Scientist: The target is a Roadblock/LAMTOR2 domain-containing protein from Mucoromycotina fungi. The site is a helix and the exposed edge of a neighboring β-sheet.

Target sequence: MLKPKVISQVLAQVTTGTVTAAILMNSSGSLLAFSAATDEEATTYAAIAANIWTGYSRAGDTVAEKAITTNNAYNKHDLVGKGQLNTIIVDCENGTLLITPISHMLLCLVGNPESNLGILIAKLQALRRHLSDPLEKVSEYSF

Starting minibinder, 75 residues: MELTIEEYLEEIKEQGYKIVSENLDPEKKKAFLAAVPDAIPFAKALGSDSDKIRLLIFDIDGETNTQTITVEKIN

Co-folded model of the target and the binder:
């Protein structure tokens, strides 16, 4: 049931209008699936996105590691909906890059200069909703 | 290898950029500065030089304050 073609078809649904690329990669920047103008473009963006994510995560004080090691709030039901997921956005005159974790991977969107940040975030959220469950199940026997 | 804040600032300057604004918690500053040198290649990959690069980090659910740093090309 796990089909790289299906993942790429889902990514292609958001690469319309002002969105020029959608890329799913592992934490090392290796492509798993993508929709982009060329393979070279996807490879370049993946490498850049992985470096940005790794640089931020390594240099900063990792809140997620701290939360795991100080897991004393095991009965905090009012913490539902409190996200620990960070999204990195690089906003330039000539385009926008969004990077967010999904499962054990990274999801990336690229928008052209005319892109609206709210629309990019909405498409990113839609991708996460559609891909989250399938990607969790992939870890058993693929790749 | 982890660098100091000063070393990251020097790297950013060596790539031809300077910080022009920041709105972020002090404990996040080093992480933002570490990401900036890797964000510059994205601006270059878009073809034309981008004079201004803004890096933002936020919770996708929108429950935390957005934190940001902006760098601008020197000259």
């Amino acid at each position: 049931m796990l089909k790289p073609k299906v993942i790429s078809q889902v990514l292609a649904q958001v690469t319309t209008g002002t969105v020029t690329a959608a890329i799913l990669m592992n934490s090392s920047g290796s492509l798993l699936a993508f929709s982009a103008a060329t393979d070279e473009e996807a490879t370049t963006y993946a490498a850049i996105a992985a470096n940005i994510w790794t640089g931020y995560s390594r240099a900063g004080d990792t809140v997620a590691e701290k939360a795991i090691t100080t897991n004393n709030a095991y009965n905090k039901h009012d913490l539902v909906g409190k996200g620990q997921l960070n999204t990195i956005i690089v906003d330039c005159e000539n385009g926008t890059l969004l990077i967010t974790p999904i499962s054990h991977m990274l999801l990336c969107l690229v928008g052209n200069p005319e892109s609206n940040l709210g629309i990019l975030i909405a498409k990113l959220q839609a991708l996460r909703r559609h891909l989250s469950d399938p990607l969790e199940k992939v870890s058993e026997y693929s790749f | 290898m982890e660098l100091t804040i000063e070393e990251y600032l020097e790297e950013i300057k060596e790539q031809g950029y300077k910080i022009v604004s920041e709105n972020l918690d002090p404990e996040k500053k080093k992480a933002f500065l570490a990401a900036v040198p890797d964000a510059i290649p994205f601006a270059k990959a878009l073809g034309s030089d981008s004079d201004k690069i803004r890096l933002l980090i936020f919770d996708i659910d929108g429950e935390t304050n957005t934190q940001t740093i902006t760098v601008e090309k020197i000259n």

Colleague: The binder lays its second helix across that surface and pairs its second strand with the sheet. Every structure and outcome here is computed, not measured.

Scientist: Take K30R. Binder Lys30, in that helix, grazes target Ala59. What is expected relative to the starting design, our incumbent?

Colleague: Predicted binding is comparable, so the start stays. Arginine rests against target Ala59 and Thr62, apparently too peripheral to matter.

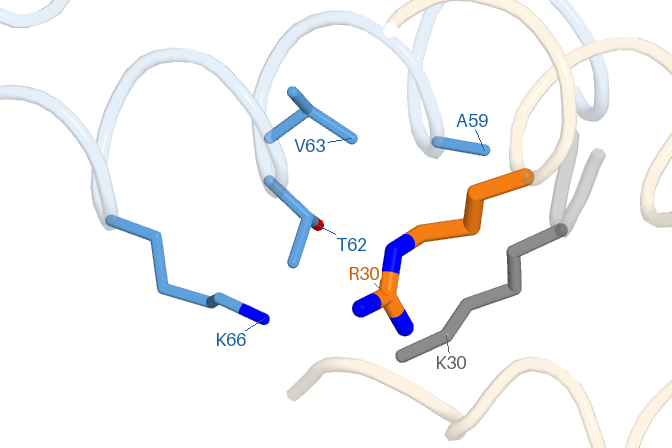
K30R with target Ala59, Thr62, Val63 and Lys66; the old side chain is gray, the new one orange and target residues blue. Only one of the repeated predictions is pictured each time, with dashes for its possible hydrogen bonds; only those that persist from model to model count as bonds in the text.

Scientist: How would you classify E2H? Binder Glu2, near the N-terminus, also brushes target Ala59.

Colleague: Predicted neutral. Histidine makes no lasting contact, and there was little to lose.

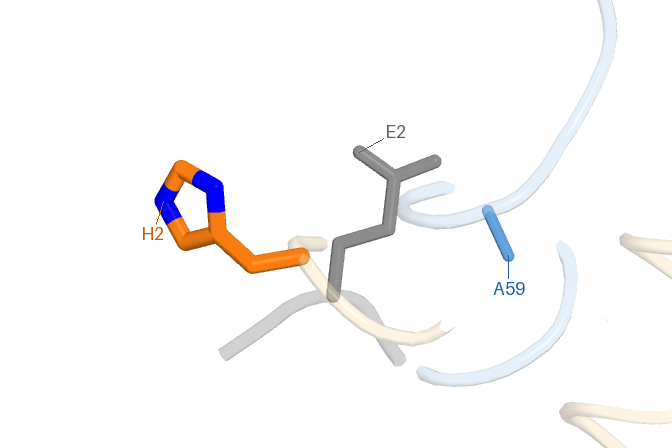
E2H with target Ala59.

Scientist: Binder loop residue Asp51 makes a backbone hydrogen bond to target Glu93, despite their like charges. Is D51R predicted to bind less well?

Colleague: No, just as well in the model. Arginine removes the repulsion but only skims Glu93 and loses the bond, so the effects may cancel.

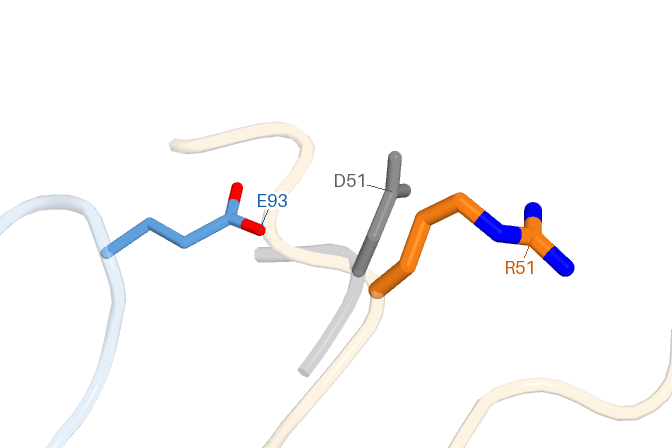
D51R with target Glu93.

Scientist: And L56I? Binder Leu56, in the strand, packs against target Ile89 and pairs with its backbone.

Colleague: Likely comparable. Isoleucine, similarly sized and hydrophobic, keeps both interactions.

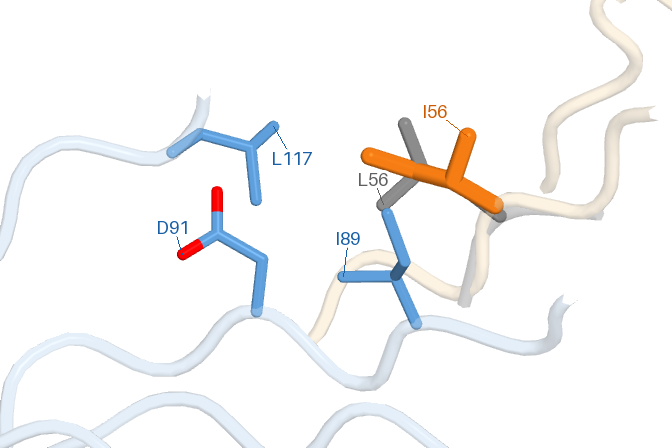
L56I with target Ile89, Asp91 and Leu117.

Scientist: Where does I57V fall? Next along the binder's strand, Ile57 touches target Tyr56, Asn86 and Ile88.

Colleague: Predicted affinity-enhancing, and it becomes the incumbent. Valine keeps Tyr56 and Ile88 but no longer packs against Asn86. Still β-branched but smaller, it may let the strand settle more comfortably.

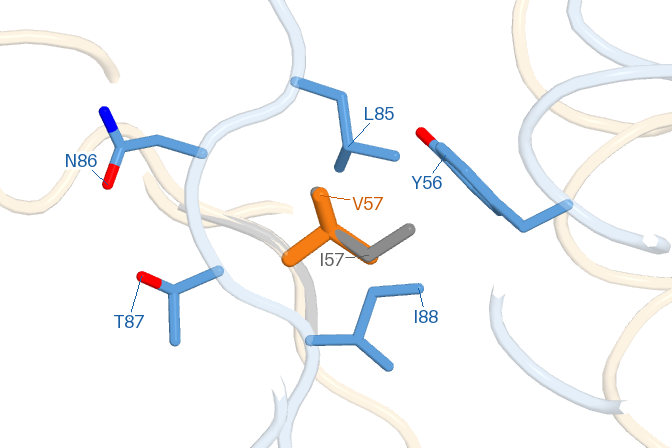
I57V with target Tyr56, Leu85, Asn86, Thr87 and Ile88.

Scientist: On that background, is K30R expected to weaken binding? Binder Lys30 still grazes target Ala59.

Colleague: No, predicted binding holds level. Arginine leans on Ala59, again without evident benefit.

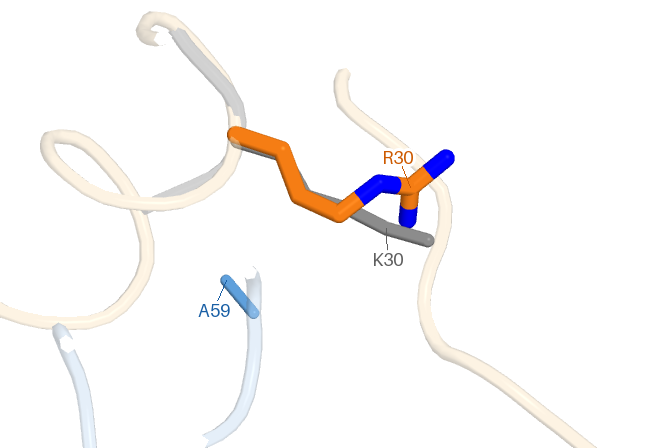
K30R with target Ala59.

Scientist: What about S50P? Binder Ser50, in a loop, lightly touches target Cys92, Glu93 and Asn94.

Colleague: Likely comparable. Proline packs against Cys92 and Glu93, but binder Phe42 loses target Cys92 and Gly95, suggesting a rearrangement without net gain.

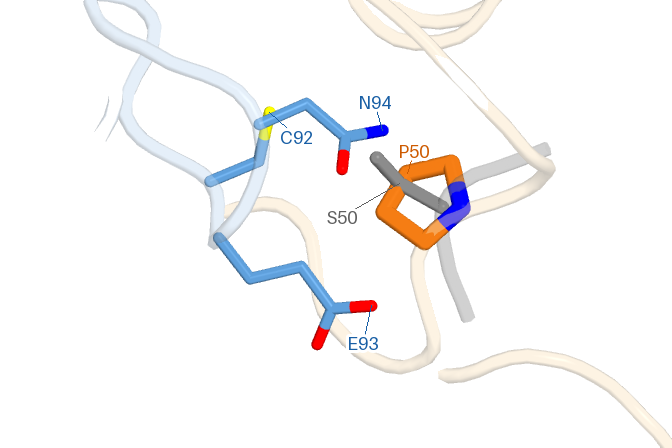
S50P with target Cys92, Glu93 and Asn94.

Scientist: How does L56Y rate, replacing the binder leucine that sits against target Ile89?

Colleague: Predicted affinity-reducing, so it is dropped. Tyrosine keeps the packing and backbone pairing, but binder Asp61 loses its salt bridge to target Arg128, and Ile60 leaves target Ile121. The bulky, hydroxyl-bearing ring may disturb the strand's far end, though the local contacts show no cause.

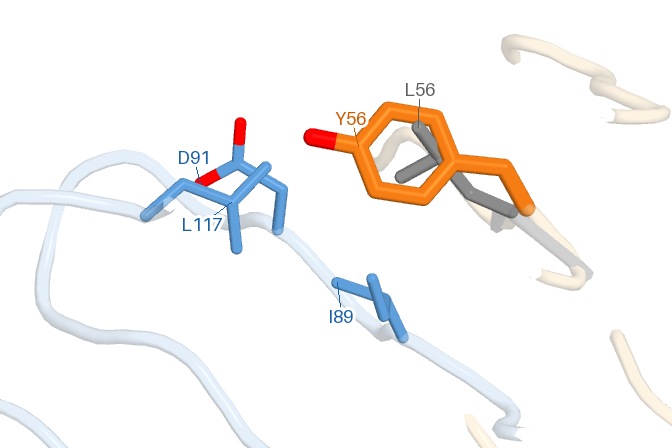
L56Y with target Ile89, Asp91 and Leu117.

Scientist: Is F42L/A45I/S48E expected to bind less well? In the binder's helix, Phe42 fills a pocket including target Tyr45, Val90, Cys92, Leu97 and Val110, while Ala45 skims target Thr44, Tyr45 and Ile48. Binder loop residue Ser48 hydrogen-bonds to target Asn94.

Colleague: Yes, less well in the prediction. Leucine loses Cys92 and Val110, among others, isoleucine meets Thr44 and Ile48, and glutamate holds Asn94 through a backbone bond. Shallower pocket filling could contribute, but no change is isolated.

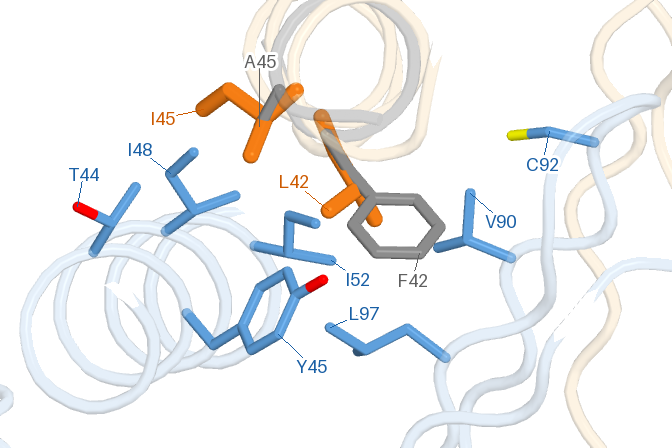
F42L/A45I with target Thr44, Tyr45, Ile48, Ile52, Val90, Cys92 and Leu97.

Scientist: What is expected of A31E/A35S/F42L? Besides the pocket phenylalanine, it replaces binder helix residues Ala31, against target Tyr56 and Ala59, and Ala35, against Tyr56.

Colleague: Likely much impaired. Glutamate reaches target Gly60 too, serine hydrogen-bonds to the backbone of target Ile52 and Tyr56, and leucine again sits shallowly. Polar groups may be costly to bury between the helices, though the blame can't be divided.

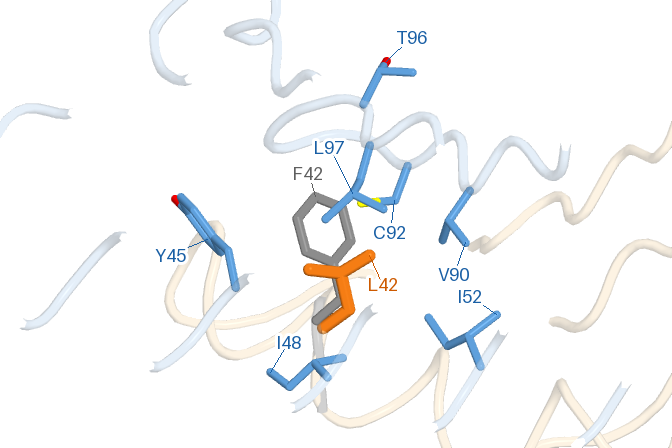
F42L with target Tyr45, Ile48, Ile52, Val90, Cys92, Thr96 and Leu97.

Scientist: Classify E2S/K30I/L46S. Binder Glu2 and Lys30 brush target Ala59, and Leu46, late in the helix, covers target Asn94 and Gly95.

Colleague: Predicted neutral. Binder Ser2 has no stable contact, Ile30 hardly reaches the target, and Ser46 keeps Asn94. The Arg128 salt bridge disappears here too, so its loss alone probably doesn't explain L56Y.

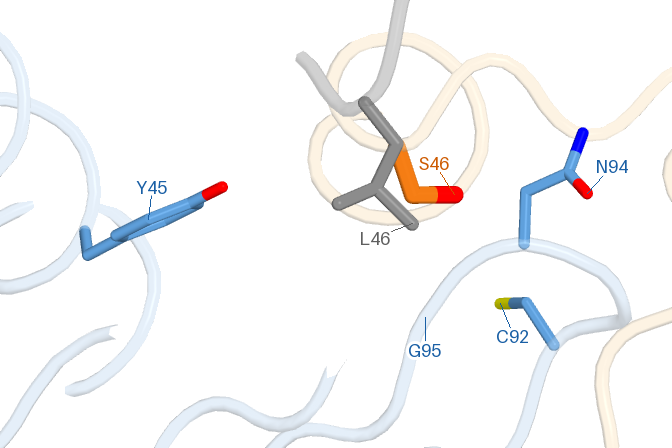
L46S with target Tyr45, Cys92, Asn94 and Gly95.

Scientist: Does P41E/D59E/I60K weaken predicted binding? Binder Pro41, in the helix, touches target Ile48. At the strand's end, Asp59 grazes target Asn86, and loop residue Ile60 lies against target Ile121, Leu124 and Gln125.

Colleague: No, it is predicted to bind better and becomes the incumbent. Binder Glu41 only skims Ile48, but Glu59 hydrogen-bonds to target Tyr56. Binder Lys60 and Phe58 gain backbone bonds to target Gln84 and Asn86, respectively. Longer strand pairing plausibly outweighs the lost hydrophobic packing, although credit belongs to the set.

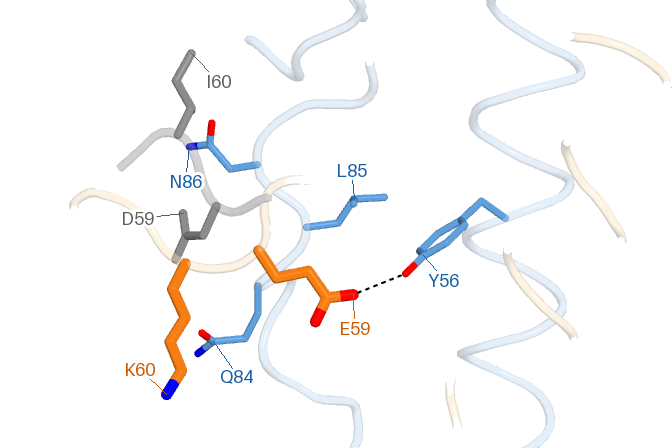
I60K/D59E with target Tyr56, Gln84, Leu85 and Asn86, the old binder laid onto the new pose.

Scientist: Now R54V/L55V/L56F, along the binder's strand? Arg54 has backbone pairing and a salt bridge with target Asp91, Leu55 skims target Ile88 through Val90, and Leu56 holds Ile89.

Colleague: Likely comparable. The salt bridge goes, Val55 stays marginal, and Phe56 touches Ile89 and Asp91. Backbone pairing survives, which may matter more. An aromatic ring is tolerated at 56, at least in this combination.

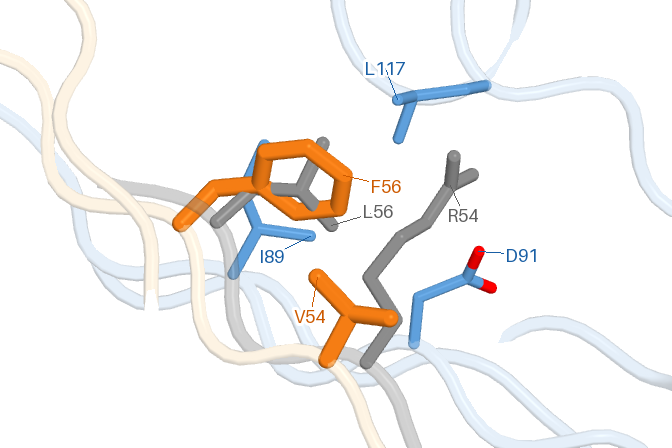
L56F/R54V with target Ile89, Asp91 and Leu117.

Scientist: Where does A31I/F32Y/D51E fall? Binder Ala31 and Phe32 both touch target Tyr56, Ala31 also meets Ala59, and Asp51 sits near target Glu93.

Colleague: Predicted affinity-reducing. Isoleucine and tyrosine keep those partners, while glutamate packs against Glu93 and gains a backbone bond. The contacts don't explain the decline; crowding between the helices is one possibility.

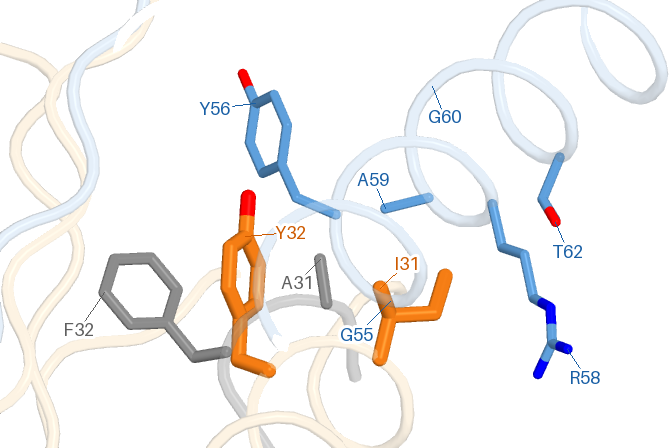
A31I/F32Y with target Gly55, Tyr56, Arg58, Ala59, Gly60 and Thr62.

Scientist: F42E replaces the binder's pocket phenylalanine alone. Is it predicted to bind less well?

Colleague: No, about as well in the model, surprisingly for a charge on a hydrophobic patch. Glutamate touches target Tyr45, Ile48, Ile52 and Leu97, and nearby binder alanines gain packing that may compensate. So losing the ring need not explain the F42L variants.

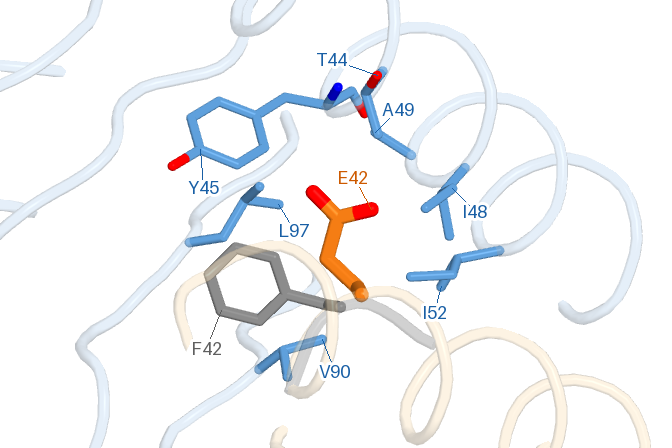
F42E with target Thr44, Tyr45, Ile48, Ala49, Ile52, Val90 and Leu97.

Scientist: And L56Q/F58H/K60R? Binder Leu56 holds target Ile89, Phe58 packs against target Thr87, Ile89 and Ile121, and Lys60 pairs with target Gln84.

Colleague: Likely comparable. Glutamine and histidine still touch Ile89, though packing on Thr87 and Ile121 goes, and arginine trades the Gln84 bond for contact with target Gly81. Backbone pairing at binder positions 56 and 58 persists, perhaps explaining the tolerance.

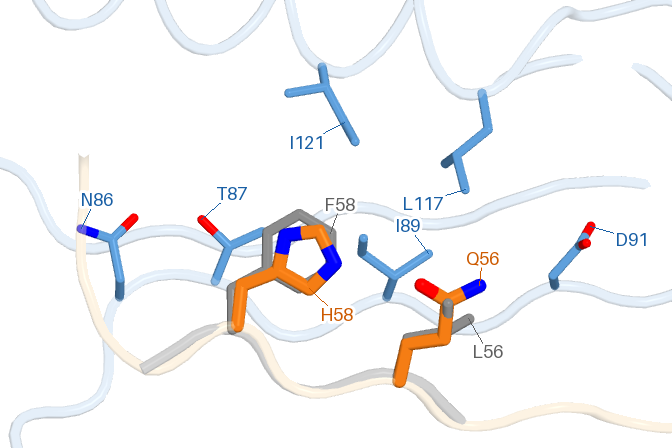
F58H/L56Q with target Asn86, Thr87, Ile89, Asp91, Leu117 and Ile121.

Scientist: How does F42R/I53Y/F58M rate? Binder Phe42 occupies the pocket, strand residue Ile53 touches target Cys92, and Phe58 pairs with target Asn86 and Thr87.

Colleague: Strongly affinity-reducing, by prediction. Arginine touches only target Ile48, tyrosine keeps Cys92, and methionine loses the Asn86 bond. Binder Leu46 also leaves target Asn94 and Gly95, and Glu59 loses target Tyr56. Loosening both ends together could explain it, without singling out one change.

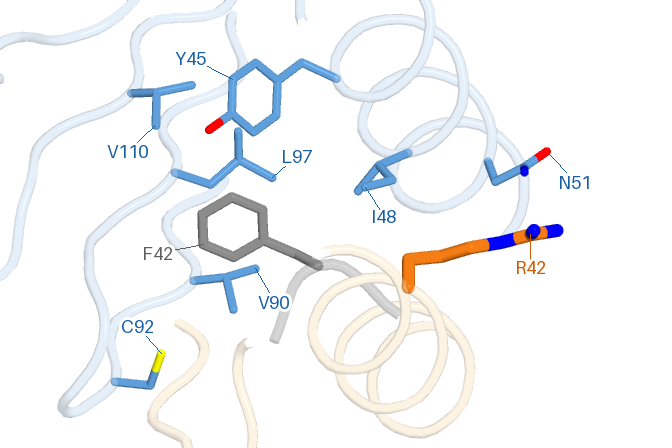
F42R with target Tyr45, Ile48, Asn51, Val90, Cys92, Leu97 and Val110.

Scientist: Is S48P expected to weaken binding? Binder Ser48 hydrogen-bonds to target Asn94.

Colleague: No, the prediction is level. Proline keeps a bond to Asn94 through the backbone, so the hydroxyl seems dispensable.

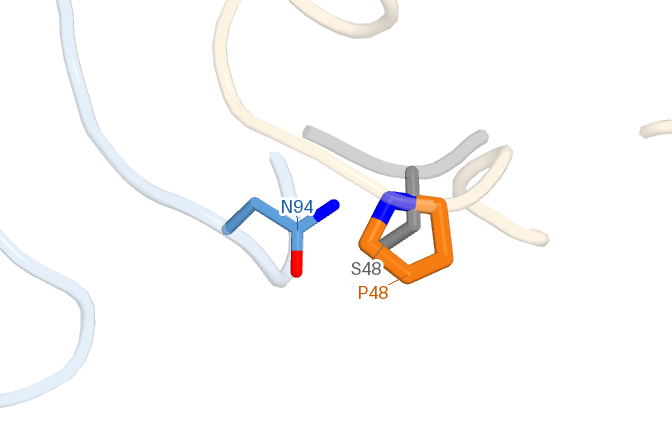
S48P with target Asn94.

Scientist: What is expected of D51F/L56F/V57P? Binder Asp51 lies near target Glu93, Leu56 pairs with target Ile89, and Val57 touches target Tyr56.

Colleague: Likely comparable, but the pose shifts. Binder Phe51 meets target Val90 and Cys92, Phe56 pairs with Thr87 and touches Ile121, and Pro57 meets Gln84. The strand slips register, perhaps because proline lacks an amide hydrogen. New packing may offset the lost backbone bonds.

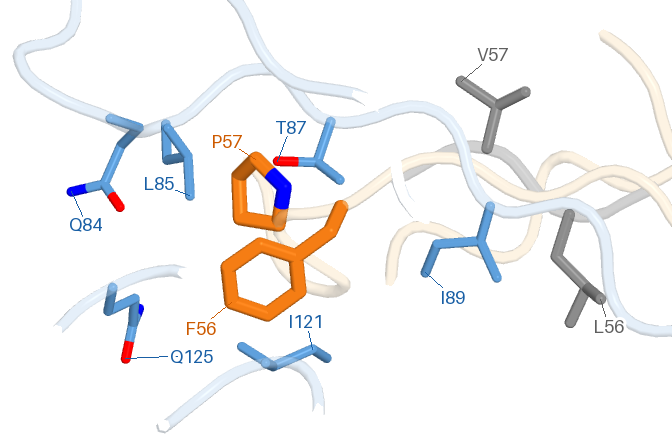
L56F/V57P with target Gln84, Leu85, Thr87, Ile89, Ile121 and Gln125, the old binder laid onto the new pose.

Scientist: Which design is best overall?

Colleague: The one carrying P41E/I57V/D59E/I60K, predicted to bind far better than the start, with a confidently modelled interface.

Final sequence: MELTIEEYLEEIKEQGYKIVSENLDPEKKKAFLAAVPDAIEFAKALGSDSDKIRLLVFEKDGETNTQTITVEKIN

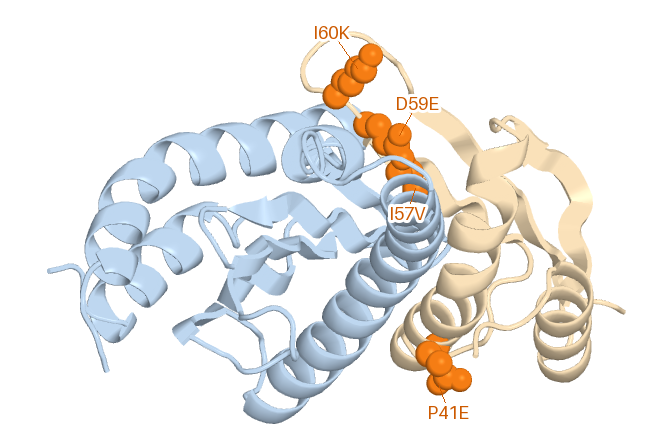
The final complex, target pale blue and binder pale orange, with side chains differing from the start as orange spheres.

Scientist: So what does this target want?

Colleague: The predictions favor a strand paired along the target's edge from Gln84 to Asp91, through binder positions 54, 56, 58 and 60, whose side chains can vary. They prefer compact valine at 57 and, as a set, Glu41, Glu59 and Lys60, with Glu59 reaching target Tyr56.

On the binder's helix, they favor keeping small Ala31 and Ala35 and aromatic Phe32 facing target Tyr56. Phe42 fills the hydrophobic pocket most fully, though glutamate is tolerated. Changes at binder positions 2, 30, 48, 50 and 51 offer little.

They disfavor tyrosine at binder position 56. Larger residues at 31 and leucine or arginine at 42 also deserve caution, although that evidence comes only from combined changes.